Sequence edits to a nanobody against a NifX-family protein

The target was a predicted Fe-Mo cluster-binding protein of the NifX family from Eubacteriales, possibly a single domain of it.

Target sequence: MDDGFKIAVASSDGVVINKHFGKSRVFRIYSVDEDERVHFEEVRHVTPVCEGGEHDEDRLDQNLQELSDCRYLLVARIGSEAYLRAEHYGIESYELPGLIDESIDRLIKFIKIQNLFTKKG

Starting nanobody, numbered sequentially along the chain: QVQLVESGGGLVQAGGSLRLSCAASGSIFEIIILGWYRQAPGKQRELVAVIDNNEEEAYADSVEGRSTISSDNAKNTVYLQLSSLKPEDTAVYYCNAFMSSVQGRYRIRDYWGQGTQVTVSS

Modelled complex:
């Protein structure tokens, strides 16, 4: 890997990825270094996009901008509109509910495999 | 759920060839990546070969030139042809699949088979 990267995780308890993107009040930030070591960095607090059952496009953009230093976003659920908007900010979103450690490892494996194909180009 | 079943392993003489198969069944969505991994006794599981849904292939250095991965999408099956086998190719070979739902590529899961033993005698 050329550089390290950051992963934003929608978790209410720091153990499992359990939150819908639009209902999350916090995102936990992890970094992955060049040796694929994972480190917890910080918690970021946001106002939920989908408060009261409606989403606000300005709030969606504000929350994604708060995460724009992250390459990946792991959530329990994300709608297609939010997914596509996150791609505009350079954020690849994945629904990988379950233990944070296991879901991050699965993401890293998936990324490494995809990189093999671009390397062969 | 999804089940991956490997077959085609066995005992083979050095210099010989084997063809491994992995068939996916169950509640199959879109298969994104199919691959073969292997684990020799006392070693970590390592990548052997992968193929994506555009039929692009990638190989580990240790088997490049001696292996061919291919897929039959109509049967949800991936094949690994191994040739010029060496004793150090002795391992349990595992099939792995990454799948996504038809509604979104961001909904991915991976699955593993039970493995098939390949033993290469000198």
């Amino acid at each position: 890997m050329d550089d390290g990267f950051k992963i934003a995780v929608a978790s209410s308890d720091g153990v499992v990825i359990n939150k819908h993107f639009g209902k999350s009040r916090v995102f936990r930030i992890y970094s992955v270094d060049e040796d694929e070591r994972v480190h917890f960095e910080e918690v970021r607090h946001v106002t939920p996009v989908c408060e009261g059952g409606e989403h606000d496009e300005d709030r969606l953009d504000q929350n994604l901008q708060e995460l724009s230093d992250c390459r990946y976003l792991l959530v329990a659920r994300i709608g297609s509109e939010a997914y596509l908007r996150a791609e505009h900010y350079g954020i690849e979103s994945y629904e990988l509910p379950g233990l944070i450690d296991e879901s991050i490892d699965r993401l890293i494996k998936f990324i490494k495999i995809q990189n093999l194909f671009t390397k062969k180009g | 759920q999804v089940q991956l079943v490997e077959s085609g392993g066995g005992l083979v003489q050095a210099g010989g060839s084997l063809r491994l198969s992995c068939a996916a069944s169950g509640s199959i969505f879109e298969i994104i990546i199919l691959g073969w991994y292997r684990q020799a006794p006392g070693k970590q599981r390592e990548l052997v070969a992968v193929i994506d849904n555009n039929e692009e292939e990638a190989y580990a250095d240790s088997v490049e030139g001696r292996s061919t991965i291919s897929s039959d999408n109509a049967k949800n099956t991936v094949y690994l042809q191994l040739s010029s086998l060496k004793p150090e190719d002795t391992a349990v070979y595992y099939c792995n699949a990454f799948m996504s739902s038809v509604q979104g590529r961001y909904r991915i899961r991976d699955y593993w088979g039970q493995g098939t033993q390949v033993t290469v005698s000198s």

All structures and effects on binding were computed, not measured.

With D110->E in the binder, predicted binding improved over the starting design. In CDR3, D110 had packed against target R106 and formed a salt bridge with it. E110 made these contacts with target K109 instead, while binder W112 lost its contact with that lysine. Glutamate keeps the negative charge and reaches one carbon farther, which may have suited these basic helical residues. The edit was kept.

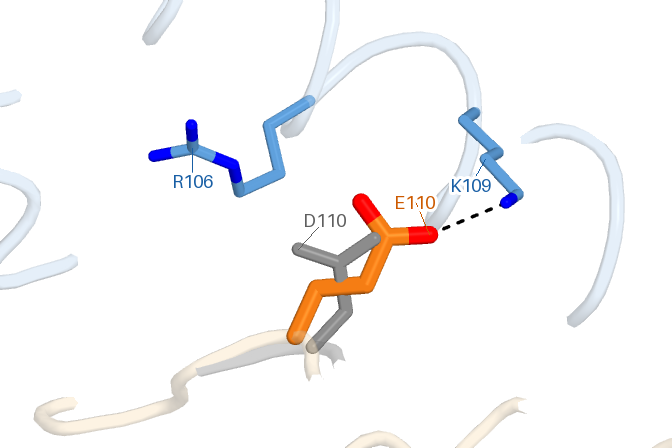
D110->E near target R106 and K109, with the old side chain in gray, the new one in orange and target residues in blue. Dashes in these pictures mark polar contacts in a single prediction; the text goes by what most predictions agree on, which may be fewer bonds.

For the Y106->A/R109->F variant, computed binding was on par with the best design so far. In CDR3, Y106 had lain against target I78, Y83 and E95. Alanine contacted target Y83 and Y94 and retained the backbone hydrogen bond to E95, which needs no particular side chain. Binder R109 had only grazed target P97, and phenylalanine found no steady partner. Neither edit was kept.

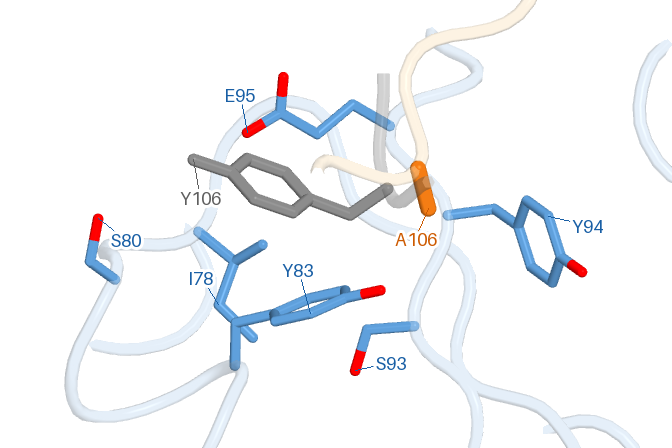
Y106->A with target I78, Y83, Y94 and E95.

The E110->L variant, modelled with the target, appeared a far weaker binder and was discarded. Glutamate had formed a salt bridge with target K109, whereas the leucine variant could not be placed reliably on the target. Leucine cannot pair with a positive charge, which suggested that the acid at this position helped to anchor CDR3.

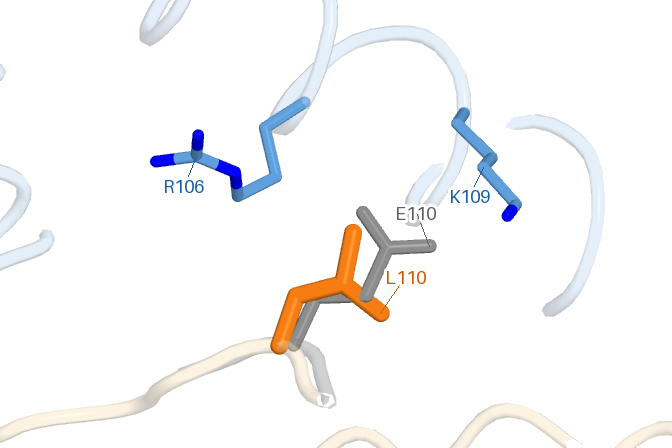
E110->L, laid onto the earlier design's pose, with target R106 and K109.

I51->L/I108->V gave a likely poorer binder than the best design so far. CDR2 position 51 only brushed target F117 with either residue. In CDR3, I108 had packed against target Y94 and F110, but the smaller valine made only marginal contact with L96 and F110. Binder I33 also lost target F117. Less complete filling of the hydrophobic site was a plausible cause, although the edits were not tested separately. Both were dropped.

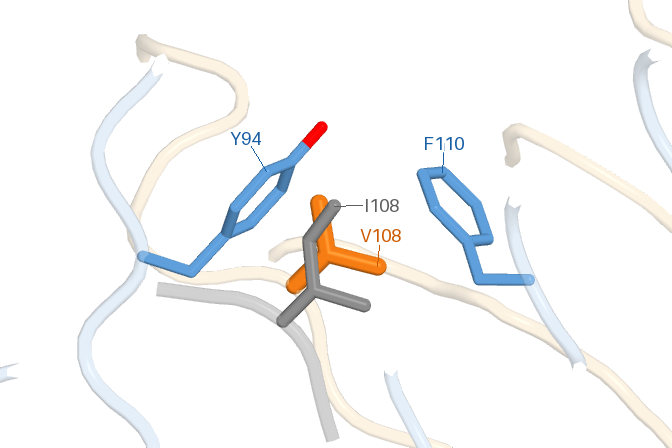
I108->V with target Y94 and F110.

For G104->R, predicted binding was stronger than that of the best design so far. The CDR3 glycine had made no steady contact, while arginine formed a salt bridge with E95 on a target strand. Binder F98 gained target R106 and lost I113. The new charge pair apparently outweighed the nearby like charge of target R77, and the edit was carried forward.

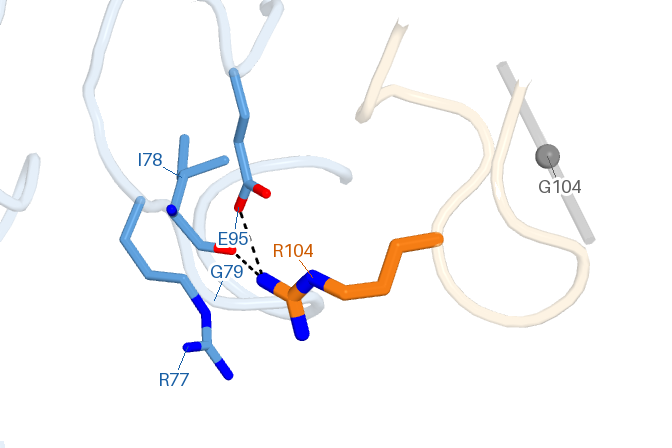
G104->R with target R77 and E95, the old binder laid onto the new pose.

The Y59->Q variant appeared no different as a binder in the model and was not kept. Neither residue at this CDR2 position engaged the target steadily, and regained contact between binder F98 and target I113 brought no evident benefit.

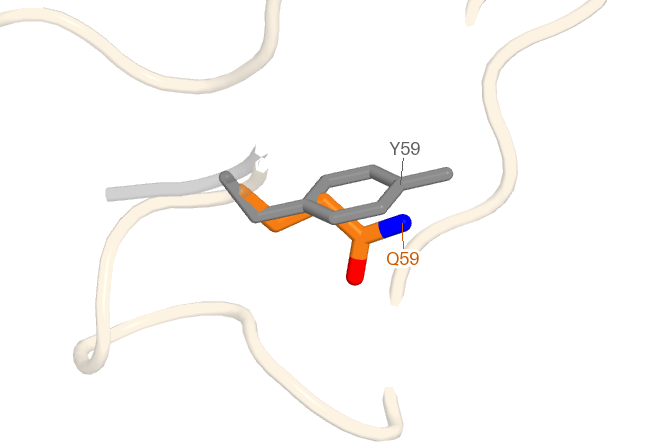
Y59->Q, with no target residue close enough to be drawn.

With D52->N, the nanobody was predicted to bind better than the best design so far. Both residues at this CDR2 position packed against target F117, so the contacts did not explain the gain. Asparagine is similar in shape but uncharged, and may have been less costly to bury against an aromatic ring. The edit was kept.

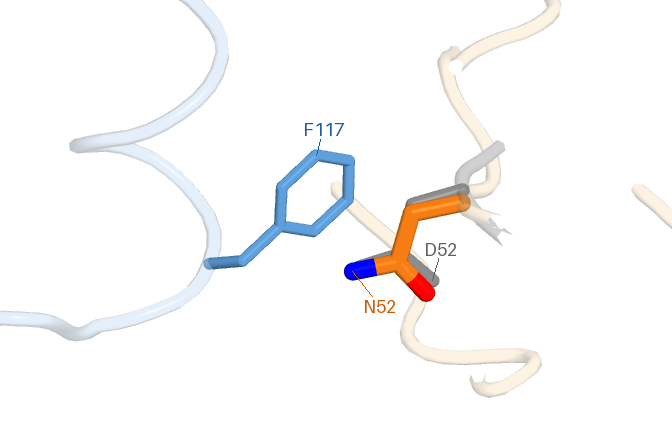
D52->N with target F117.

Computed binding of the I32->L variant matched that of the best design so far. Both isomers packed from CDR1 against target F110, suggesting that either hydrophobic shape served. Isoleucine was retained.

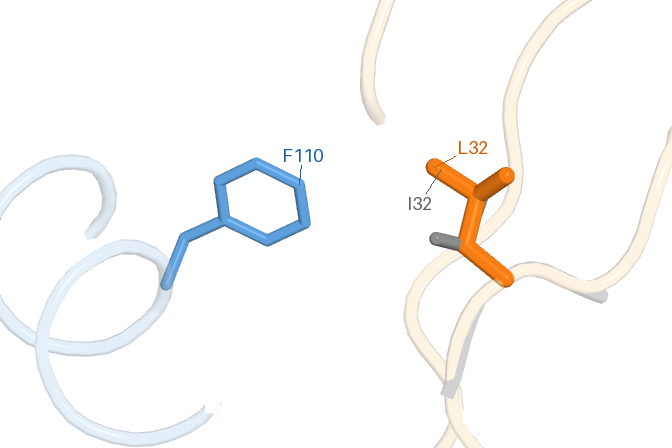
I32->L with target F110.

The F98->S variant, modelled in complex, appeared a much weaker binder and was rejected. The CDR3 phenylalanine had rested against target K109 and F110, while the small, polar serine made no steady contact. Binder I33 also lost target F110, binder V50 lost target I113, and the salt bridge from binder R104 to target E95 disappeared. These wider losses suggested that the ring helped to seat the whole interface.

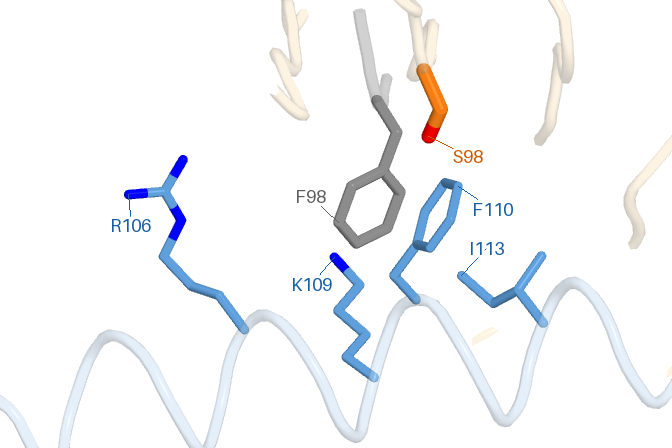
F98->S with target R106, K109, F110 and I113.

E55->R left predicted binding on par with the best design so far and was not kept. Neither side chain at this CDR2 position had a steady target partner, which probably explained why a full charge reversal mattered so little.

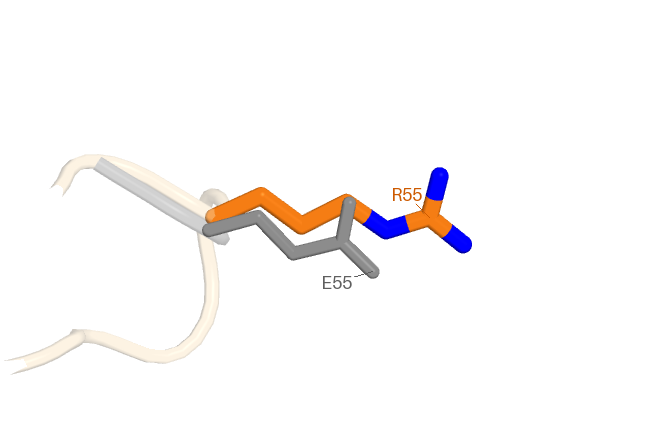
E55->R, with no target residue near enough to be drawn.

For V50->T/Y106->A, computed binding was stronger than that of the best design so far. In CDR2, threonine has much the same shape as valine and preserved the packing against target I113 and F117, while binder A58 gained contact with F117. A106 again exchanged the tyrosine's packing for contact with target Y83 and Y94, keeping the backbone hydrogen bond to E95. The alanine had appeared earlier in a neutral pair, but neither edit was tested alone, so the gain could not be assigned. Both were carried forward.

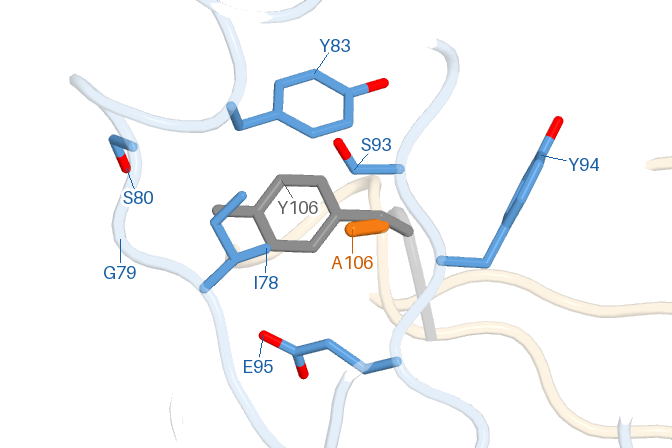
Y106->A with target I78, Y83, Y94 and E95.

The modelled I32->E variant appeared a far weaker binder and was discarded. Isoleucine had packed against target F110, whereas glutamate only skimmed F110 and Q114. CDR3 contacts also shifted. Binder R107 gained a salt bridge to target E95 and binder I108 gained packing, but binder R104 and A106 lost packing and binder E110 lost its salt bridge to target R106. Since leucine had been tolerated, the likely problem was a charge placed against a hydrophobic surface.

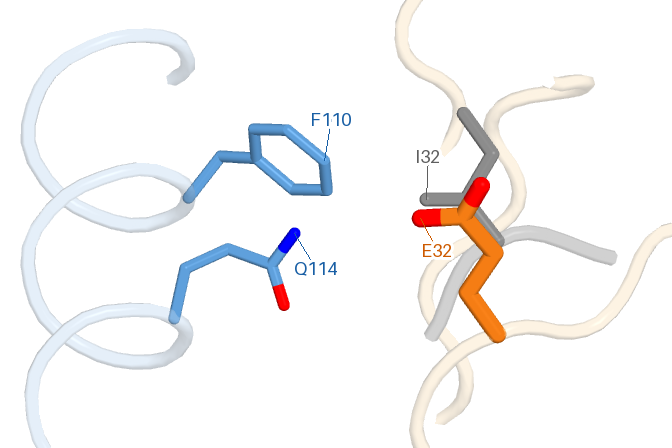
I32->E with target F110 and Q114.

E56->M/I108->L gave a likely better binder than the best design so far. In CDR2, methionine packed against target F117 as glutamate had, but offered the ring a nonpolar side chain. L108 retained target Y94 and F110 while giving up L96, and binder E110 gained packing against target R106. Removing another acid beside F117 may have helped, as may the altered fit at position 108, but their effects were not separated. Both edits were kept.

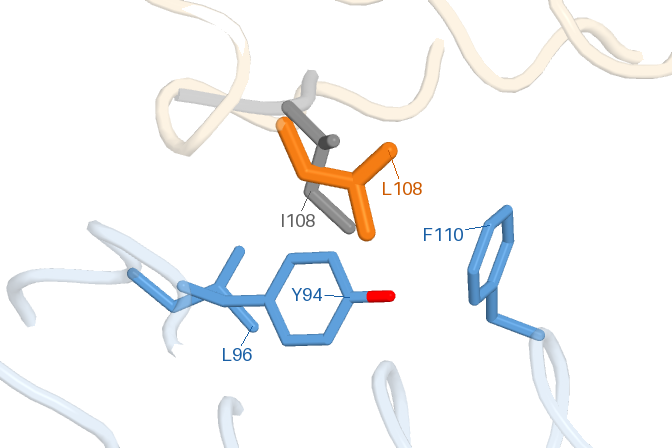
I108->L with target Y94, L96 and F110.

For E57->T, predicted binding was comparable to that of the best design so far, and the edit was not adopted. Both residues at this CDR2 position only grazed target F117, perhaps too lightly for loss of the charge to matter.

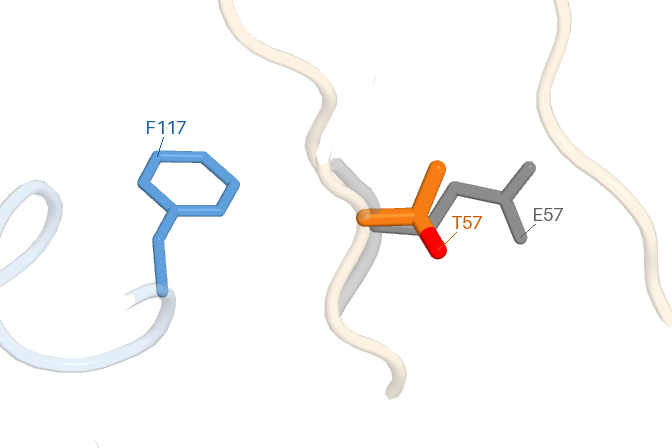
E57->T with target F117.

The L108->K variant appeared a much weaker binder in the model and was rejected. Lysine still lay against target Y94 and F110, but brought a positive charge into a hydrophobic site. Binder F98 shifted from target R106 to I113, and binder E110 lost its packing and salt bridge with R106. The charge may have been costly to bury and may have disturbed the neighbouring pairing.

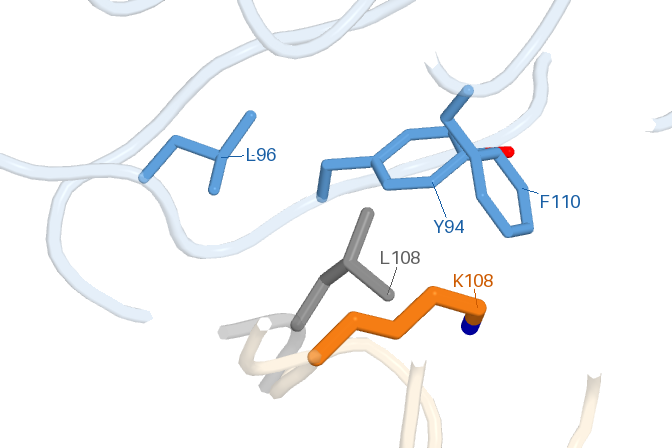
L108->K with target Y94, L96 and F110.

With A58->V, predicted binding remained level with the best design so far. The CDR2 alanine had been in marginal contact with target L116 and F117, and the larger valine packed against both. The added contact brought no evident gain, and the edit was not kept.

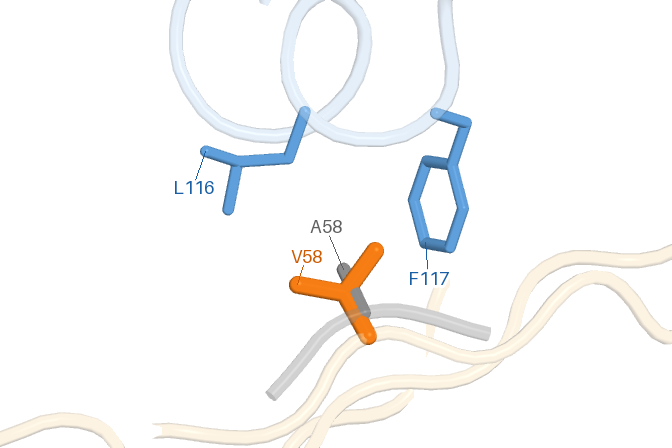
A58->V with target L116 and F117.

Computed binding of the R105->Y variant was weaker than that of the best design so far. Both residues at this CDR3 position only brushed target Y83, so the contacts did not account for the decline. Arginine was retained.

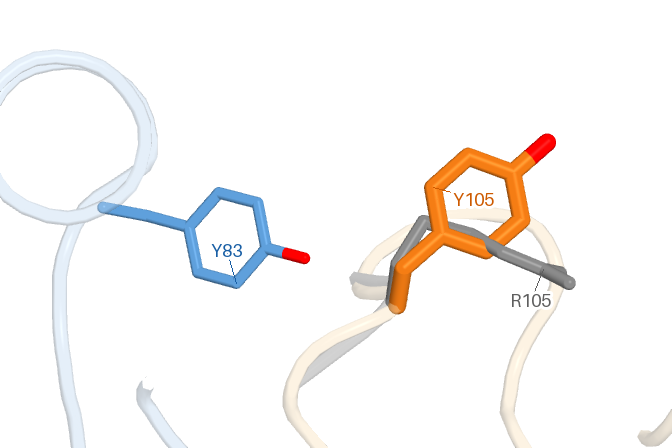
R105->Y with target Y83.

The E57->T/A58->V variant, modelled with the target, appeared no different as a binder. T57 remained at the fringe of target F117, and V58 again packed against L116 and F117. Binder E110 gained packing against target K109, while binder F98 lost target R106. The edits were neutral together, as they had been separately, and were not kept.

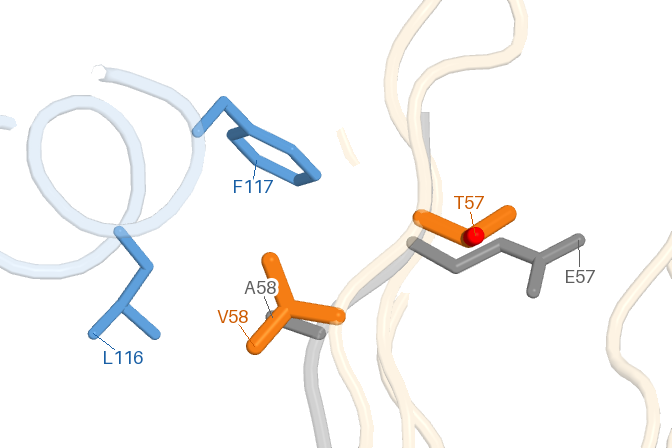
E57->T/A58->V with target L116 and F117.

The best design overall carried V50->T/D52->N/E56->M/G104->R/Y106->A/I108->L/D110->E. It was predicted to bind far better than the starting nanobody, and its interface was modelled with confidence.

Final sequence: QVQLVESGGGLVQAGGSLRLSCAASGSIFEIIILGWYRQAPGKQRELVATINNNEMEAYADSVEGRSTISSDNAKNTVYLQLSSLKPEDTAVYYCNAFMSSVQRRARLREYWGQGTQVTVSS

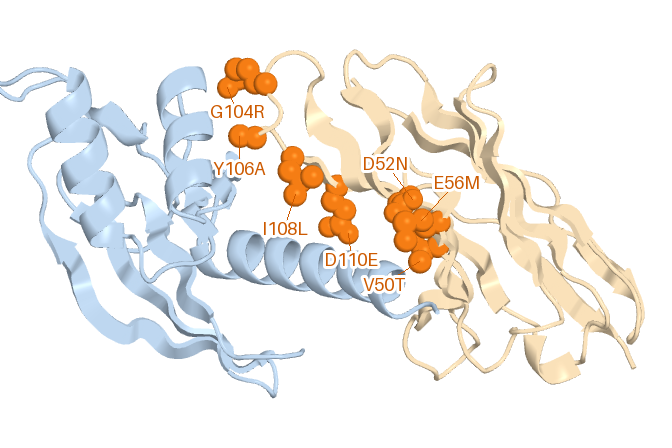
The final complex, with the target in pale blue, the binder in pale orange and side chains that differ from the start as orange spheres.

Overall, the predictions favored a binder that covered the target's helical hydrophobic surface at F110, I113 and F117 and paired with the charges beside it. Around target F110, they favored isoleucine or leucine at binder position 32, the large ring of F98, and leucine at 108, which also reached target Y94. Binder I33 spanned the hydrophobic surface. Against target F117, uncharged side chains were preferred, with the clearest support for N52, since T50 and M56 each arrived with another edit.

Among polar contacts, the predictions favored glutamate at binder position 110 for target R106 and K109, and arginine at 104 for target E95. The backbone of E95 was also hydrogen-bonded by binder R109 and by the backbone of binder position 106, where alanine sufficed. The changes to avoid were a charge at binder position 32 or 108, a small polar residue at 98, a hydrophobic replacement for the acid at 110, and tyrosine in place of R105. The edits tried at binder positions 55, 57, 58 and 59 made little predicted difference.